Design review of a nanobody against a YdhG-like protein

The target was a YdhG-like domain-containing protein from Alphaproteobacteria.

Target sequence: MVQSKAADVDTFLADADPARRPWLEKLRQMVRTNLPGHVEGMQWGMPVYSVDGKAIIAFASQKQYVSIYLTGVTIPPQHEEAWSKLDHGKGCVRFRKAEKIEFDLLAAILRDGVKA

Starting nanobody, numbered sequentially along the chain: QVQLQESGGGLVQAGGSLRLSCAASGNTSRINAMGWYRQAPGKEREFVASITRGGITEYADSVKGRFTISRDNAKNTVYLQMNSLKPEDTAVYYCAVLYFEDLEYQDMRIYWGQGTQVTVSS

Predicted structure:
């Protein structure tokens, strides 16, 4: 597990692998756009996004993939089929190629799943 | 699973110090990071500090320079040294561990202690 020493998300992104950085920046913007009322911060060595003190989503740049943790999200029924095709665990998803991150699907899951 | 045992809370005068401890037992090999959150009456629980297994620390802005988090890996214990305490630090302090249920996917789960009261009198 790769954990960042960065004190904030701006620094986390500046330190990121240049090949992944544009995609991690896009991921940050997608989360921020689709999570109104969020607080962004570094916790546990990764960017964490919280609403009302509850961690909702986090992401990390691992050695072999980008991991996205949906700790405060329930996968909505209308997104379950698309979700099932991803390389996912119980509450996380990983993308070996950052350019293949499913930004539109993840944005929809955030908009629909946090309110549950 | 893991069990958490907190200690070190209490009543202290403003400007004073306390040291919180939290010992973890059980399947501790899956603990990636340990930390502290706090909840004041009528407020939401908030992040205070975290430390990873590798010693990477993070602090909330409100406690930087006053609080120090550390861990003893052999004892699976995290400590929070709280100096220059203010009445605003009054809260229930919760030990938290970031626990990986599945090491391949690194499914995150936060386990919480039962909390220990810290009261700072003016």
């Amino acid at each position: 597990m790769v954990q960042s020493k960065a004190a904030d998300v701006d620094t986390f992104l500046a330190d990121a692998d240049p090949a992944r950085r544009p995609w991690l920046e896009k991921l940050r913007q997608m989360v921020r756009t689709n999570l109104p009322g969020h607080v962004e911060g570094m916790q546990w060595g990764m960017p964490v996004y919280s609403v009302d003190g509850k961690a909702i989503i986090a992401f990390a740049s691992q050695k072999q993939y980008v991991s996205i943790y949906l700790t405060g999200v329930t996968i909505p029924p209308q997104h379950e089929e698309a979700w099932s095709k991803l390389d996912h665990g119980k509450g996380c998803v990983r993308f070996r190629k950052a350019e293949k991150i499913e930004f539109d699907l993840l944005a929809a899951i955030l908009r629909d799943g946090v309110k549950a | 699973q893991v069990q958490l045992q907190e200690s070190g809370g209490g009543l202290v005068q403003a400007g004073g110090s306390l040291r919180l401890s939290c010992a973890a037992s059980g399947n501790t090999s899956r603990i990636n990071a340990m930390g502290w959150y706090r909840q004041a009456p009528g407020k939401e629980r908030e992040f205070v500090a975290s430390i990873t297994r590798g010693g990477i620390t993070e602090y909330a802005d409100s406690v930087k320079g006053r609080f120090t988090i550390s861990r003893d890996n052999a004892k699976n214990t995290v400590y929070l040294q709280m100096n220059s305490l203010k009445p605003e630090d009054t809260a229930v302090y919760y030990c938290a561990v970031l626990y990986f249920e599945d090491l391949e996917y690194q499914d995150m789960r936060i386990y919480w202690g039962q909390g220990t009261q810290v009261t700072v009198s003016s």

However plausible they seem, all structures and binding effects described here were computed, not measured.

The first design, S50N in CDR2, was predicted to be neutral, so the starting nanobody remained the reference, the best design so far. Both Ser50 and Asn50 hydrogen-bonded to the backbone of target Trp44 and rested against that residue. Asparagine also reached target Gln43, to no evident advantage.

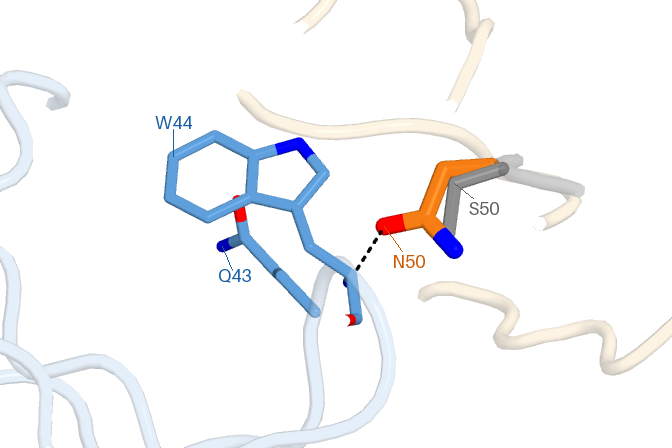
S50N beside target Gln43 and Trp44, with the old side chain in gray, the new one in orange and target residues in blue. Here and below, any dashes link polar atoms that lie close in one sampled model; the text goes by what most predictions agree on, which may be fewer bonds.

S50L, at the same position, gave a large predicted loss. No reliable binding pose emerged. Leucine's side chain cannot make the hydrogen bond to the target backbone that serine and asparagine shared, which suggested that this site needed a small polar residue.

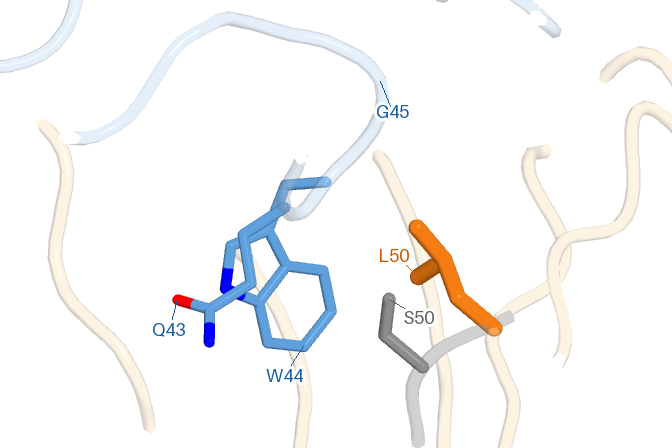
S50L with target Gln43, Trp44 and Gly45.

T52S, also in CDR2, was expected to reduce affinity. Thr52 had lain against target Gln3, whereas the serine variant could not be placed with confidence. Serine keeps the hydroxyl but lacks the methyl group, which may have supplied packing or steadied the loop.

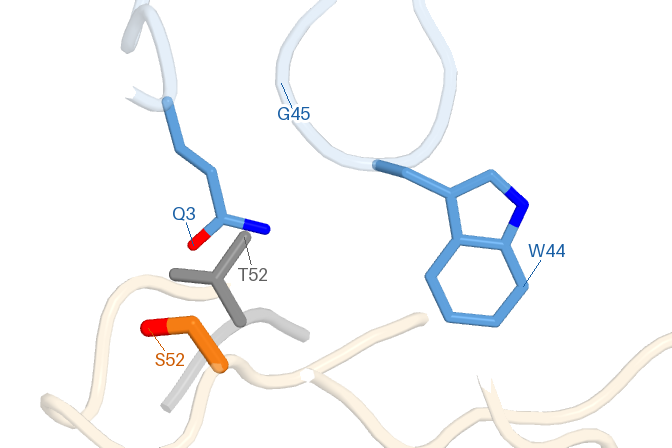
T52S with target Gln3, Trp44 and Gly45.

For G35Y in CDR1, the predicted effect was strongly negative. Gly35 had only grazed target Trp44, and with tyrosine there was no convincing model of the complex. The space beside the tryptophan was probably too small for another ring.

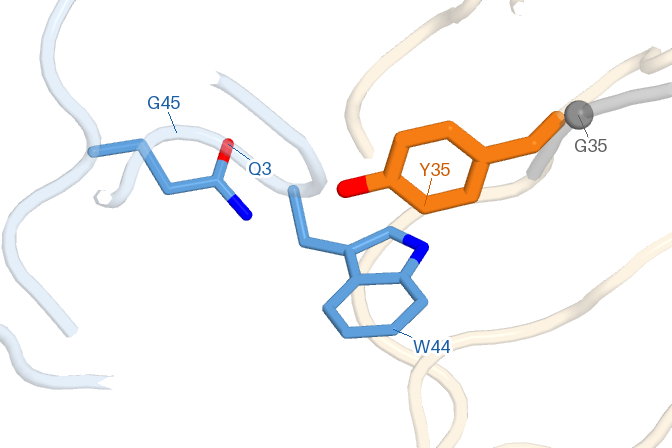
G35Y shown with Gln3, Trp44 and Gly45 of the target.

S50R+M108S was predicted to be highly deleterious. It put a long, charged side chain beside target Trp44 and removed the CDR3 methionine that had contacted target Met46 and Tyr69. The pose became uncertain, and either crowding or lost hydrophobic contact could have been responsible.

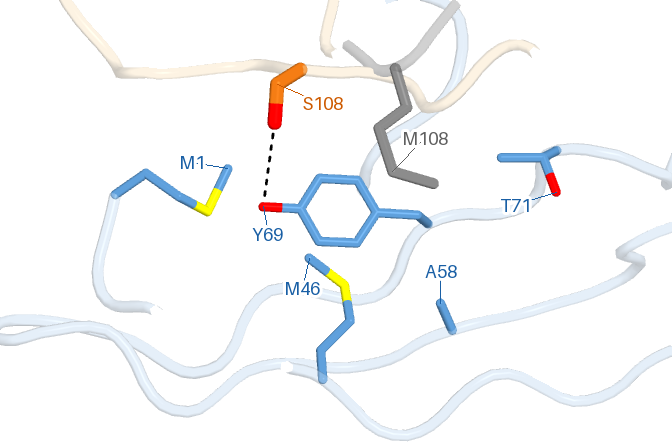
M108S with target residues including Met46, Tyr69 and Thr71.

N32F in CDR1 was predicted to be beneficial, and this design became the reference. Asn32 had hydrogen-bonded to target Gln3; Phe32 instead lay against both Met1 and Gln3, plausibly giving the target's N-terminus a better nonpolar surface to rest on. Elsewhere, the backbone of binder Gly54 gained a hydrogen bond to target Gln3, and binder Phe100 reached target Tyr69. Binder Tyr105 exchanged target Asp87 for Met1, while binder Ile56 lost touch with target Gln3 and Ser4.

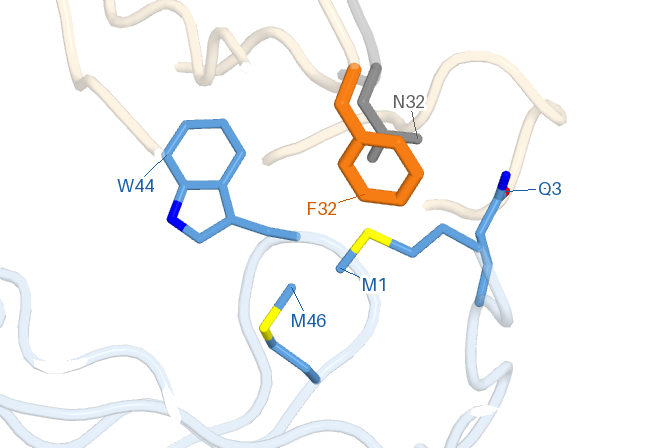
N32F with target Met1, Gln3, Trp44 and Met46.

F32M+G35Q was expected to reduce affinity sharply. It removed the ring lying on target Met1 and Gln3, added bulk near target Trp44, and yielded no dependable pose. The G35Y result made crowding at position 35 a reasonable suspect, but neither change was tested alone.

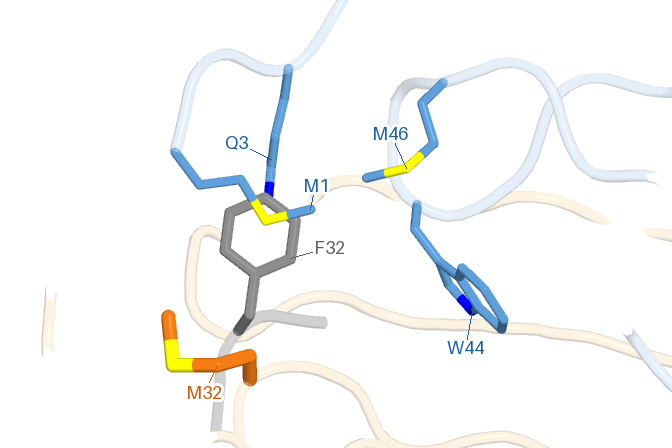
F32M with target Met1, Gln3, Trp44 and Met46.

L98S+Q106L in CDR3 produced a large predicted loss. In the reference, Leu98 touched target Trp44, and Gln106 lay along target Gly89, Cys92 and Arg94. Two separate patches were thus altered at once, and with no trustworthy pose the loss could not be assigned to either.

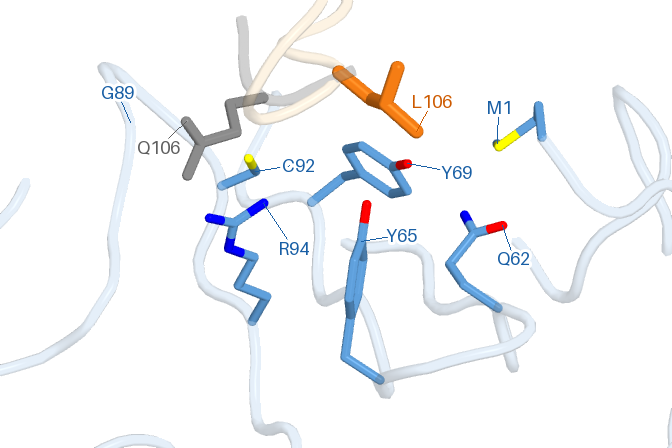
Q106L among target residues including Gly89, Cys92 and Arg94.

M108P was expected to enhance affinity and joined N32F in the reference. Pro108 kept the contacts that methionine by then made with target Tyr69 and Thr71, and added target Gly91. Binder Gln106 also gained a main-chain hydrogen bond with that glycine. Proline restricts the backbone, so it may have held CDR3 in a shape that matched this target loop.

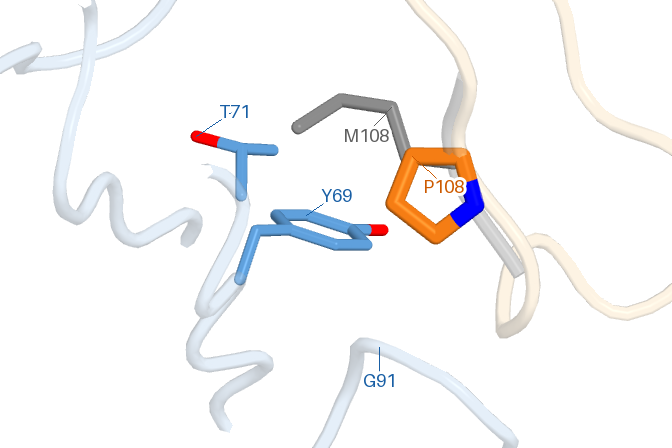
M108P with target Tyr69, Thr71 and Gly91.

The predicted effect of Q106E was negative. Gln106 had contacted target Gly89, Cys92 and Arg94 and paired its backbone with those of target Lys90 and Gly91; Glu106 touched only target Met1. Binder Asp107 gained a hydrogen bond to the target's Lys90 backbone, but binder Glu104 lost its salt bridge with target Arg94. An acid might have seemed well suited to these basic neighbors, yet it apparently disturbed the fit of the loop.

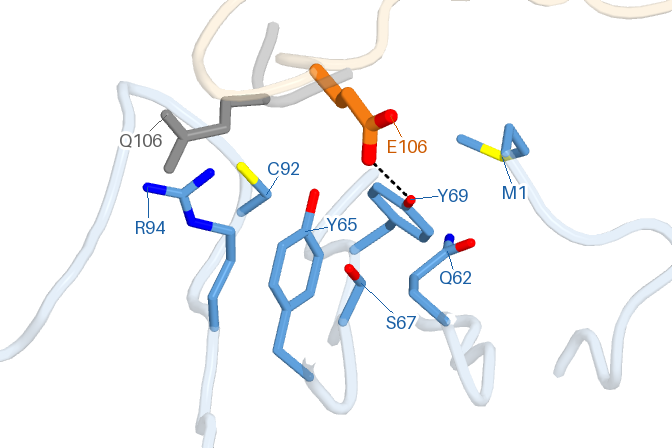
Q106E with target residues including Met1, Cys92 and Arg94.

A33I in CDR1 was predicted to be strongly deleterious. Ala33 had sat directly against target Trp44, and the variant found no credible pose. A methyl group probably filled the available room, leaving none for branched isoleucine.

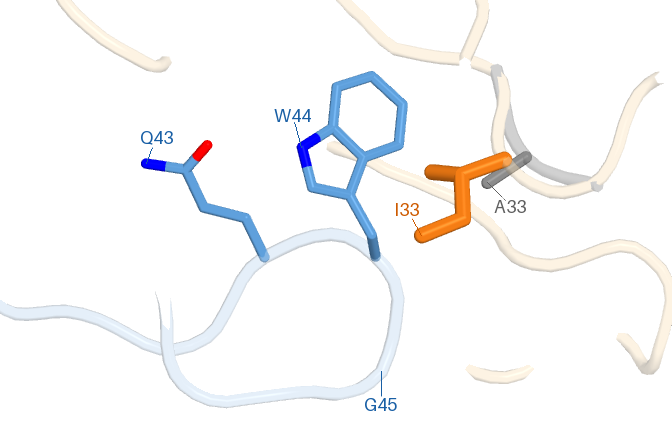
A33I laid onto the reference pose, with target Gln43, Trp44 and Gly45.

With I56N in CDR2, affinity was expected to fall steeply. Ile56 had leaned on target Lys5, while the asparagine variant could not be positioned reliably. Much of a lysine side chain is hydrocarbon, which may explain why a nonpolar partner suited it better than a short amide.

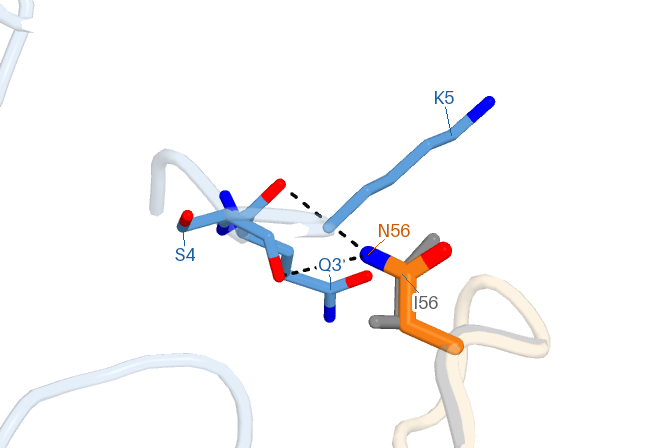
I56N beside target Gln3, Ser4 and Lys5.

F100M in CDR3 brought a large predicted loss. Phe100 had bridged target Met1 and Tyr69, but Met100 retained only Met1. Some contacts formed elsewhere, including binder Ala96 with target Trp44, while that tryptophan lost its backbone hydrogen bond from binder Ser50 and its contact with binder Thr52. The rigid ring seemed to help seat the wider interface in a way that flexible methionine did not.

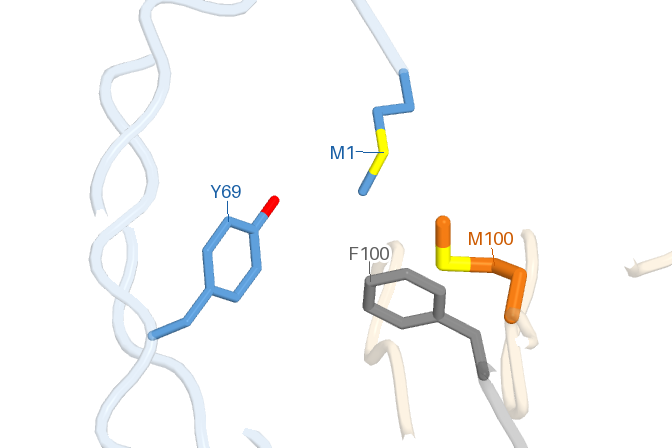
F100M with target Met1 and Tyr69.

R53Q+D107H had a positive predicted effect, and both changes entered the reference. Binder position 53 only brushed target Gln3 before and after. Asp107 had touched target Lys90, whereas His107 contacted both Gly89 and Lys90 and hydrogen-bonded to the latter's backbone. A hydrogen bond from the backbone of binder Tyr105 to target Tyr69 was lost. The new contacts were at position 107, but without single variants neither change could be credited.

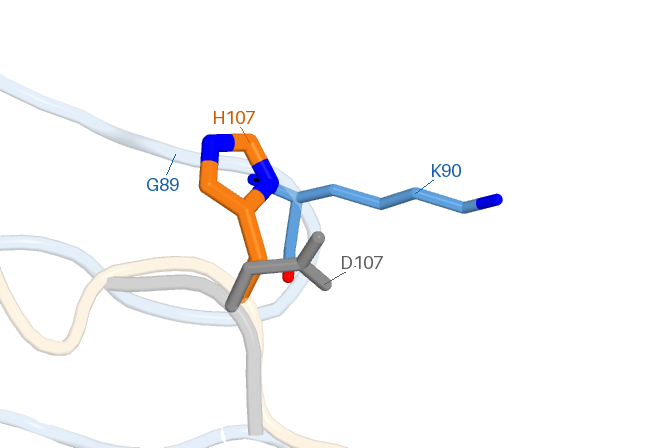
D107H beside target Gly89 and Lys90.

E58Q in CDR2 gave a predicted gain and was carried into the reference. Glu58 had simply rested on target Met42. Gln58 kept that contact, added target Gln43, and hydrogen-bonded to the backbone of target Ser4, Ala6, Trp44 and Gly45. Unlike a carboxylate, an amide can donate as well as accept hydrogen bonds, which probably let it link these two stretches of the target.

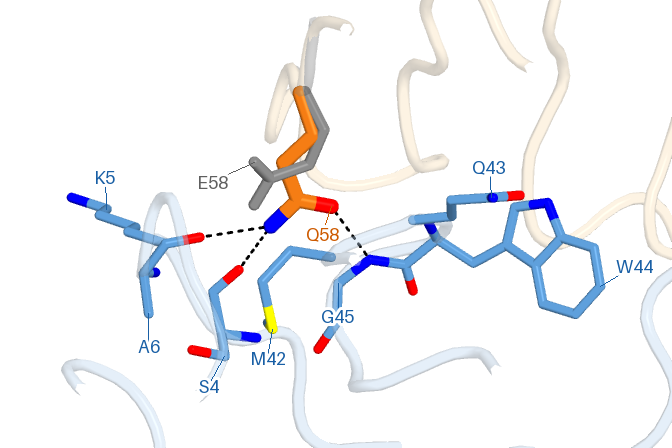
E58Q with target residues including Ser4, Ala6, Met42, Trp44 and Gly45.

L98E was predicted to be severely deleterious. Leu98 had lain against target Trp44, but Glu98 made no lasting contact with the target, and the nanobody adopted a different pose. Burying a charge against the indole ring was probably too costly. Together with the earlier design containing L98S, this pointed to a need for a hydrophobic residue here.

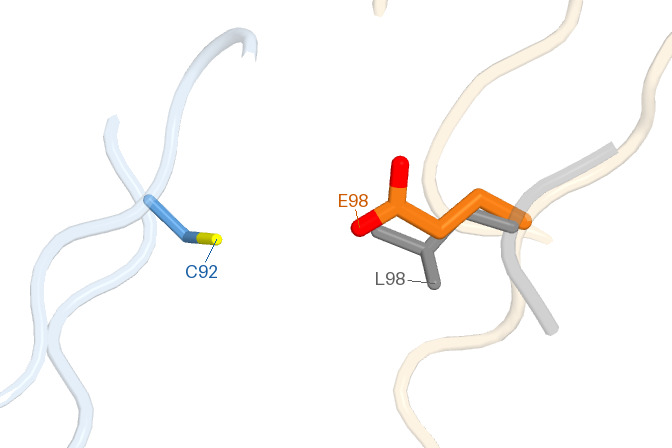
L98E with target Cys92, the reference nanobody laid onto the variant's pose.

E101Q in CDR3 was expected to leave affinity about the same and was not kept. Neither side chain made a persistent contact with the target, so the acid-to-amide change that had helped at position 58 apparently had nothing to act on here.

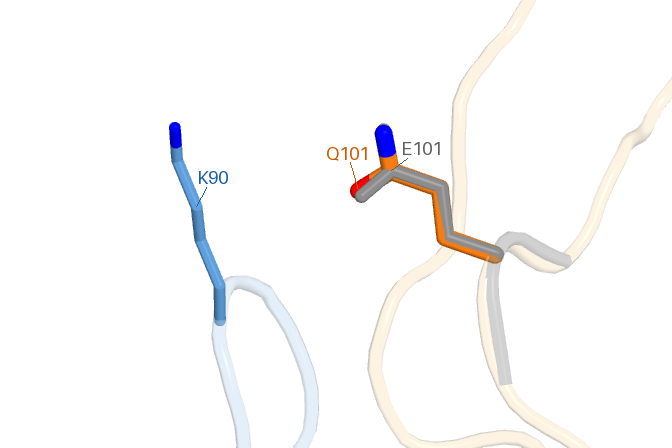
E101Q shown with target Lys90.

For F32Y the predicted effect was neutral, and phenylalanine stayed. Tyr32 preserved the packing against target Met1 and Gln3 and added a hydrogen bond to Gln3. The ring seemed to be what mattered, with the extra bond perhaps only repaying the cost of taking polar groups out of water.

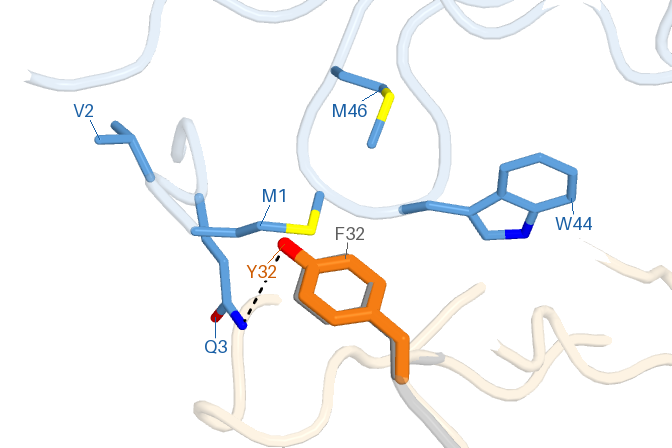
F32Y with target residues including Met1, Val2 and Gln3.

The best design overall was N32F+R53Q+E58Q+D107H+M108P, with a large predicted gain over the starting nanobody and a confidently modelled interface.

Final sequence: QVQLQESGGGLVQAGGSLRLSCAASGNTSRIFAMGWYRQAPGKEREFVASITQGGITQYADSVKGRFTISRDNAKNTVYLQMNSLKPEDTAVYYCAVLYFEDLEYQHPRIYWGQGTQVTVSS

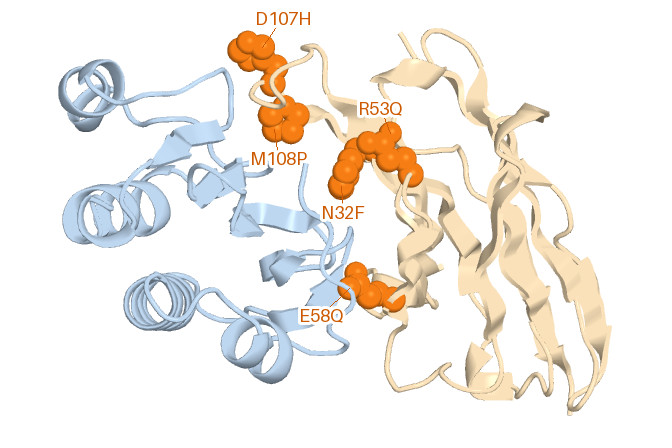
The final complex, with the target in pale blue, the nanobody in pale orange and side chains that differ from the start as orange spheres.

The predictions favored a close fit around target Trp44, provided on the binder by small residues at 33 and 35, a small hydrogen-bonding residue at 50 and hydrophobic Leu98. Framework Tyr37, never varied, hydrogen-bonded to target Gln43 and Trp44. Along the target's N-terminus, the preferred binder residues were an aromatic at 32, threonine at 52, isoleucine at 56 and phenylalanine at 100, which also reached target Tyr69.

They also favored hydrogen bonds to the target's backbone, from binder Gln58 on one side and from CDR3 on the other. Against the target loop from Gly89 to Gly91, the best combination was neutral Gln106, Pro108 and His107, the last tested only alongside R53Q. The changes to avoid, on these predictions, were large side chains crowding target Trp44, acids at binder positions 58, 98 and 106, and loss of the nonpolar packing at 52, 56 and 100.